User: The target is peptide deformylase 2.

Target sequence: MNPELLPIIQLGNPTLRQKAAWVENIHDATIQQLIDDLIATVAKANGVGIASPQVAQSYRLFIVASRPNPRYPHAPEMEPTAMINPKIVGHSTEIVEGWEGCLSVPGIRGLVPRHQAIEVEYTDRYGNLQKQTLTDFVARIFQHEFDHLDGVLFIDRVESNLNTITEEEYQELVTKNTK

Starting binder: MLFLLGDKEGDKIIFYIFNGKYYYHVLGEPDVELKTKEDFLKKIKEVAEKYDVDIDEKELKKLKF

A model of the two together, with the target as the first chain:
Amino acid sequence: MNPELLPIIQLGNPTLRQKAAWVENIHDATIQQLIDDLIATVAKANGVGIASPQVAQSYRLFIVASRPNPRYPHAPEMEPTAMINPKIVGHSTEIVEGWEGCLSVPGIRGLVPRHQAIEVEYTDRYGNLQKQTLTDFVARIFQHEFDHLDGVLFIDRVESNLNTITEEEYQELVTKNTK
Amino acid sequence: MLFLLGDKEGDKIIFYIFNGKYYYHVLGEPDVELKTKEDFLKKIKEVAEKYDVDIDEKELKKLKF
């Protein structure tokens, strides 16, 4: 079946603030189609991750899809990965700040503290349990997308008005620092 | 842009304008729409008083009413 690009809902839509539902049947054709659609949608938007609630489908499911692109030129490359019914089962004591943006919060970047490393469990799209340690940018993506499943947006974790900038200001900052 | 107010106890509220609509968000709760700019500014003042904090007018202006 051909992937479809899905509309991304934005800040103000109450679905972004709901707790997402457990996925009961991972092999359900509707769930498998949603995974394909999310992967296509995040790729088209030059995103590095997208959560199912962001397309008005309130499931505990997100895509982690780090890759270099104009919005994230230094992102490490990985295969887009569907993460279903995910859990964070451990984390580093080390906290690192990093700039985050969200397709559901256009025009704004925030400086957000996250664990440098996390231990995670999730079911992949084939129904297999995966256990991983994630670090740095990929860990940041996972924590960001995991928050969406509980109605938490990155803006909720910004600690000061001084820690927000416009997308334009962010792009100027990263362009100046790009090698 | 966002406008954050926080108290010394760690409570936080986020004010924002999106698509011409005024909102505030209390962590862990649904967002609340306010009908008018006057209601929005009144709520900011109420929360600042409750939290015993000064309103940073420079940061408030970044909301671009």

All outcomes here are predictions drawn from computed models of the two proteins together, not measurements.

The first trial puts glutamate in place of the binder's Met1, a loop residue resting on the target's Thr164 and Ile165. What happens?

Advisor: The predicted effect is strongly negative, and the binder cannot be placed reliably. A charged group probably suits this strand less well than methionine's flexible, nonpolar chain.

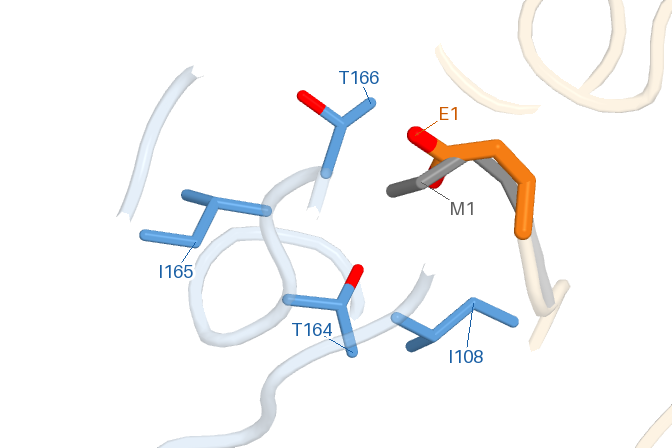
Glutamate in place of Met1, overlaid on the earlier pose near Thr164 and Ile165, with the old side chain gray, the new one orange and target residues blue. Each close-up shows one of several predicted models, with close polar atoms joined by dashes; the text goes by what most predictions agree on, which may be fewer bonds.

User: What about tyrosine in place of Met1, tyrosine in place of Phe3 and leucine in place of Lys12? Phe3 grazes the target's Asn161, while Lys12 hydrogen-bonds to the target backbone at Asp156 and Val158.

Advisor: Together they have a large negative predicted effect, leaving the binding position uncertain. Leucine cannot make lysine's side-chain hydrogen bonds, but any of the replacements could be responsible.

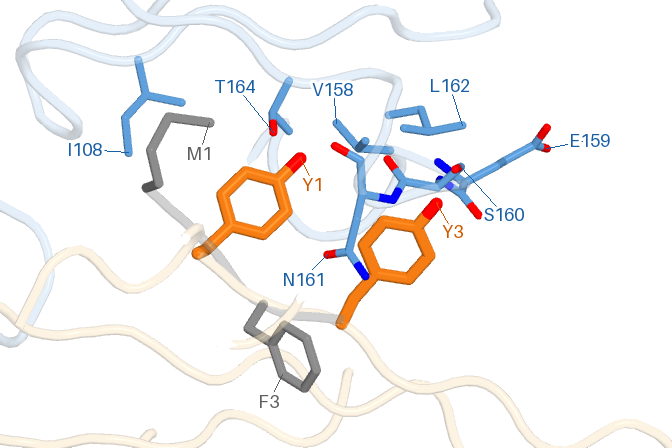
Tyrosines in place of Met1 and Phe3, overlaid on the earlier pose near Asn161 and Thr164.

User: And tyrosine in place of Phe18, a strand residue lying against the target's Gln10 and Pro106?

Advisor: The predicted effect is sharply negative, and no dependable complex emerges. The added hydroxyl may lack room or a partner.

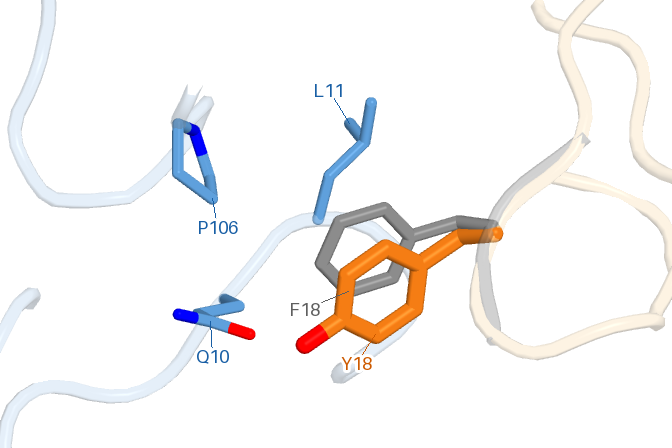
Tyrosine in place of Phe18, overlaid on the earlier pose near Gln10 and Pro106.

User: Next is alanine in place of Asp31, which forms a salt bridge from a binder loop to the target's Arg17.

Advisor: That has a strongly negative predicted effect, with no reliable placement. Alanine cannot pair with arginine's charge, which suggests the bridge helps anchor the binder.

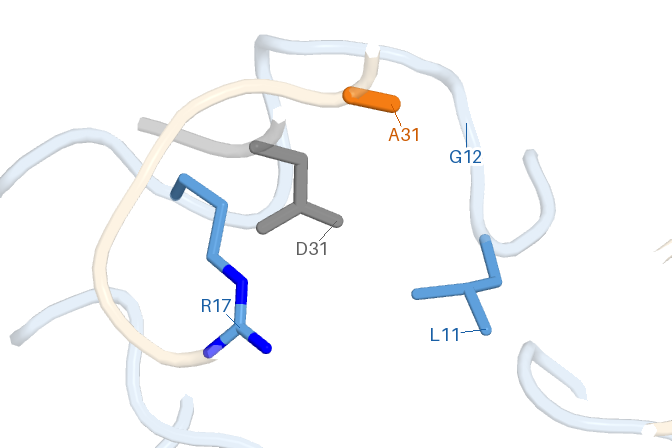
Alanine in place of Asp31, near Arg17.

User: How about glycine in place of Asn19, a loop residue brushing the target's Gln10?

Advisor: The predicted effect is neutral. Glycine makes no lasting contact, so that light touch probably adds little. The baseline keeps asparagine.

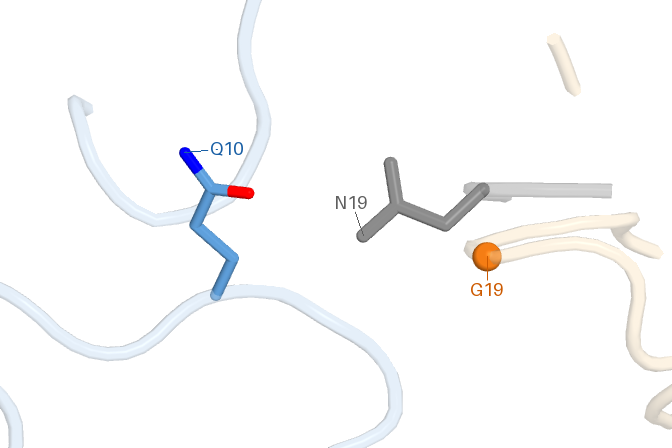
Glycine in place of Asn19, near Gln10.

User: Now take methionine in place of Leu2, leucine in place of Phe18 and leucine in place of Glu59. On the target, Leu2 meets Ile108 and Ile155, Phe18 meets Gln10 and Pro106, and the helix residue Glu59 meets Asn161.

Advisor: For the set, the predicted effect is heavily negative, and the binder's position becomes unclear. Separate parts of the interface change at once, so no single cause can be assigned.

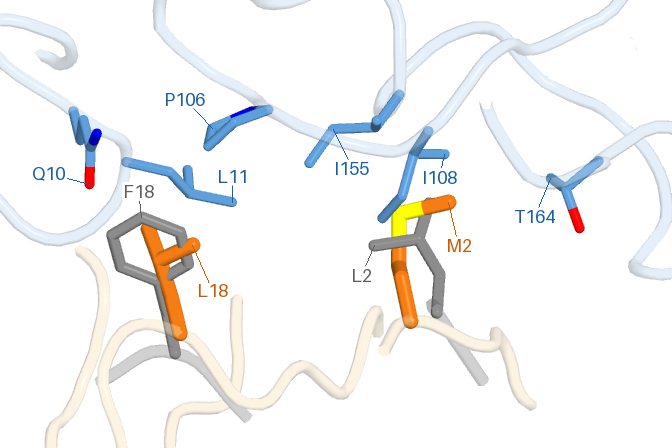
Methionine in place of Leu2 and leucine in place of Phe18, near Ile108, Ile155, Gln10 and Pro106.

User: What does valine do in place of Ile14, a strand residue nestled against the target's Ile155?

Advisor: Its predicted effect is negative. Valine only skims the target's Ile155 and Asp156, although the binder's Leu4 picks up contact with the target's Ser160. The shorter side chain probably loosens the hydrophobic fit.

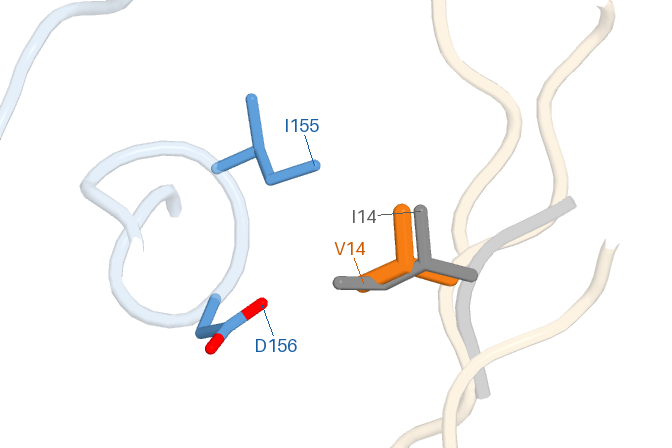
Valine in place of Ile14, near Ile155 and Asp156.

User: Another trial combines phenylalanine in place of Leu2, tyrosine in place of Ile14 and serine in place of Leu27. The first two old residues share the target's Ile155, and Leu27, in a loop, leans on the target's Asp156.

Advisor: The predicted effect comes out negative. Phe2 additionally reaches the target's Leu11 and Val105, and Tyr14 hydrogen-bonds to the target's Arg17 and Asp156. However, Ser27 loses touch, and the binder's Lys12 gives up its bond to Asp156. The new contacts may come at the expense of more useful ones, though no replacement is isolated.

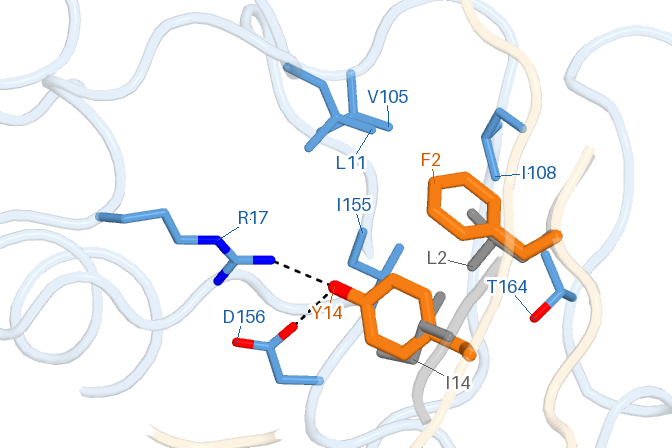
Phenylalanine in place of Leu2 and tyrosine in place of Ile14, near Leu11, Arg17, Ile155 and Asp156.

User: And tyrosine in place of His25, which lies on a binder strand against the target's Arg17?

Advisor: A large negative effect is predicted, without a trustworthy arrangement of the proteins. The bigger ring may crowd the arginine.

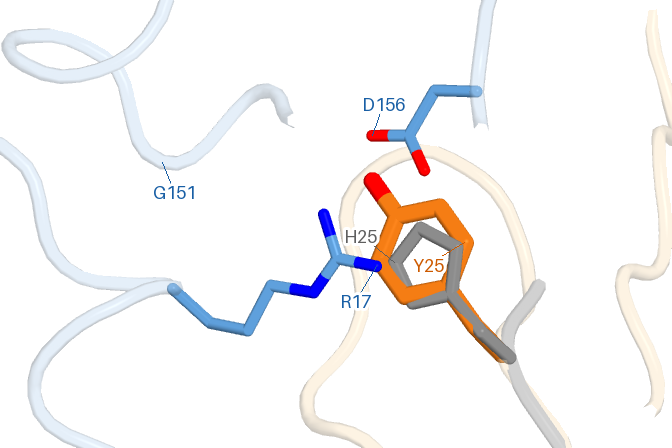
Tyrosine in place of His25, overlaid on the earlier pose near Arg17 and Asp156.

User: What about glutamine in place of Met1, at the target's Thr164 and Ile165?

Advisor: The predicted effect is strongly negative, with the binding position unresolved. Glutamine is uncharged and similar in length to methionine, so its polarity is a likely problem.

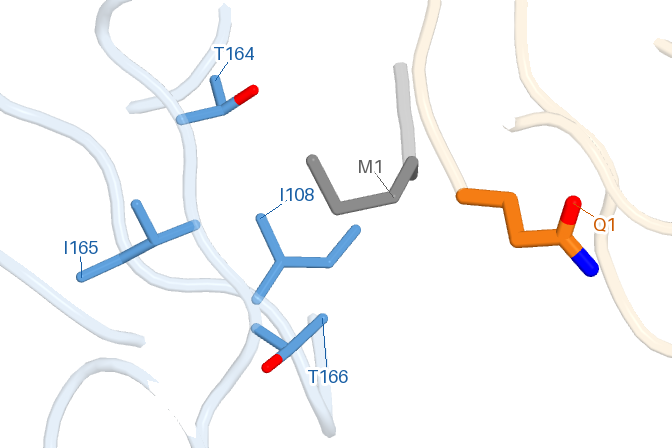
Glutamine in place of Met1, overlaid on the earlier pose near Thr164 and Ile165.

User: And phenylalanine in place of Met1, against those same residues?

Advisor: Here the predicted effect is negative, though less severe. The ring finds no stable contact, and the binder's Leu2 and Glu59 lose the target's Ile108 and Asn161, respectively. The site seems to need methionine's slim, flexible shape as well as its nonpolar character.

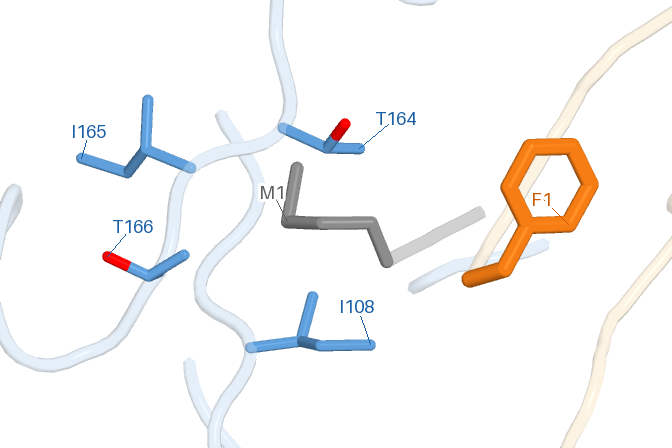
Phenylalanine in place of Met1, near Ile108, Thr164 and Ile165.

User: Next comes phenylalanine in place of Pro30, a loop residue with no regular target contact.

Advisor: The predicted effect is positive, making this the new baseline. Phe30 settles against the target's Pro14, Arg17 and Gln18, and the binder's His25 gains a hydrogen bond to Arg17. The ring probably covers surface that proline could not reach.

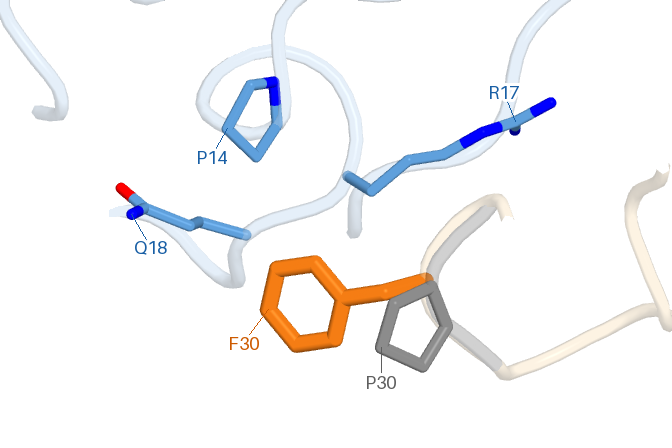
Phenylalanine in place of Pro30, near Pro14, Arg17 and Gln18.

User: On that baseline, what about isoleucine in place of Leu27, beside the target's Asp156?

Advisor: Despite their similarity, the predicted effect is steeply negative, and the complex is poorly defined. Branching nearer the backbone might disturb the loop, but the contacts offer no explanation.

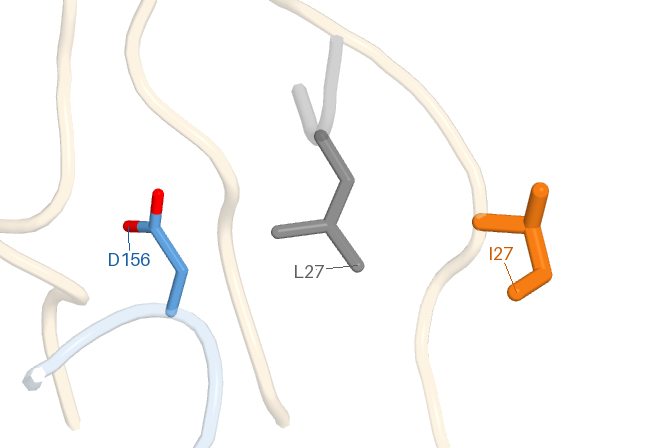
Isoleucine in place of Leu27, overlaid on the earlier pose near Asp156.

User: And lysine in place of Gly6, a strand position without persistent target contact?

Advisor: The predicted effect is negligible, so glycine stays. Lys6 hydrogen-bonds to the target backbone at Glu159, while the binder's Leu4 stops packing against the target's Asn161. Gain and loss may cancel.

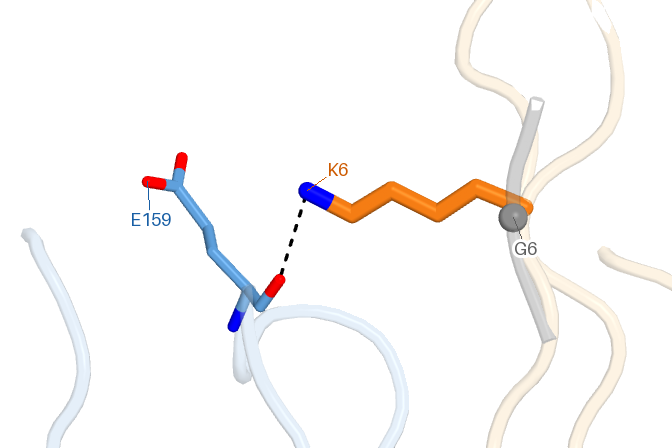
Lysine in place of Gly6, near Glu159.

User: How does arginine fare in place of Lys62, a helix residue that makes no consistent contact?

Advisor: It has a positive predicted effect and joins the baseline. Arg62 hydrogen-bonds to the target backbone at Asn161 and Thr164, and the binder's Glu59 gains a hydrogen bond to Asn161. Arginine's longer reach and broad donor group probably let it bridge these sites.

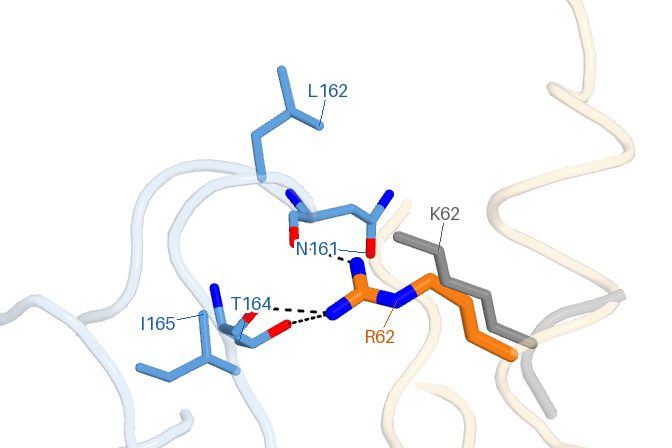
Arginine in place of Lys62, near Asn161 and Thr164.

User: Now consider isoleucine in place of Leu4, valine in place of Ile13 and methionine in place of Phe18, all on strands. Leu4 touches the target's Val158 and Asn161, with a backbone hydrogen bond to the latter. Ile13 has no steady contact, and Phe18 now rests on the target's Gln10.

Advisor: The combined predicted effect is positive, and all three are kept. Ile4 retains the backbone bond and fits against the target's Val158 and Ser160. Met18 shifts to the target's Leu11, while Val13 stays out of contact. Closer nonpolar packing could explain the gain, but the credit cannot be divided.

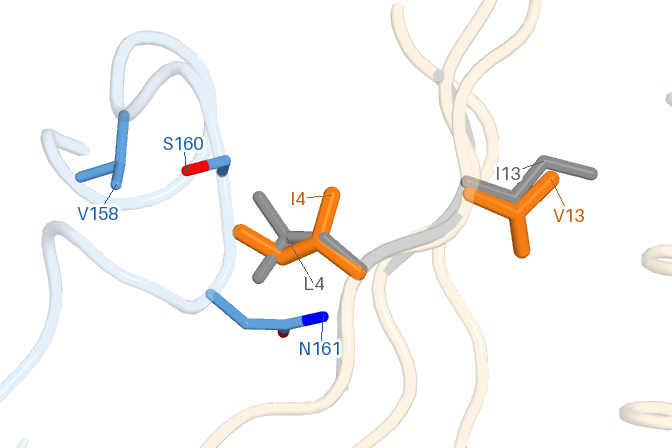
Isoleucine in place of Leu4 and valine in place of Ile13, with Val158, Ser160 and Asn161.

User: Which design is best overall, and what does this target want?

Advisor: The best carries Ile4, Val13, Met18, Phe30 and Arg62, and is predicted to be far better than the start, with a confidently modelled interface.

Final binder: MLFILGDKEGDKVIFYIMNGKYYYHVLGEFDVELKTKEDFLKKIKEVAEKYDVDIDEKELKRLKF

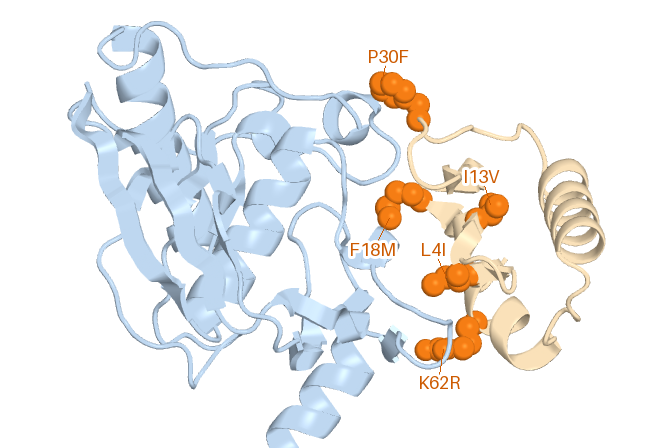
The final complex, with the target pale blue, the binder pale orange and side chains that differ from the start as orange spheres.

The predictions favor surrounding the target's Arg17 with an acidic Asp31, a compact His25 and an aromatic Phe30. They also favor fitted nonpolar side chains: Met1 on the target's Thr164 and Ile165, Leu2 and Ile14 on its Ile155, and Leu27 beside its Asp156. The binder's Ile4 and Met18 have support only as part of a combination.

Along the target backbone from Asp156 to Thr164, the models favor long hydrogen-bond donors, Lys12 and Arg62, with Arg62 also forming a salt bridge to the target's Glu169 in the final complex.

The predictions argue against polar or aromatic residues at binder position 1, valine at 14, tyrosine at 18 or 25, isoleucine at 27 and removing the acidic side chain at 31.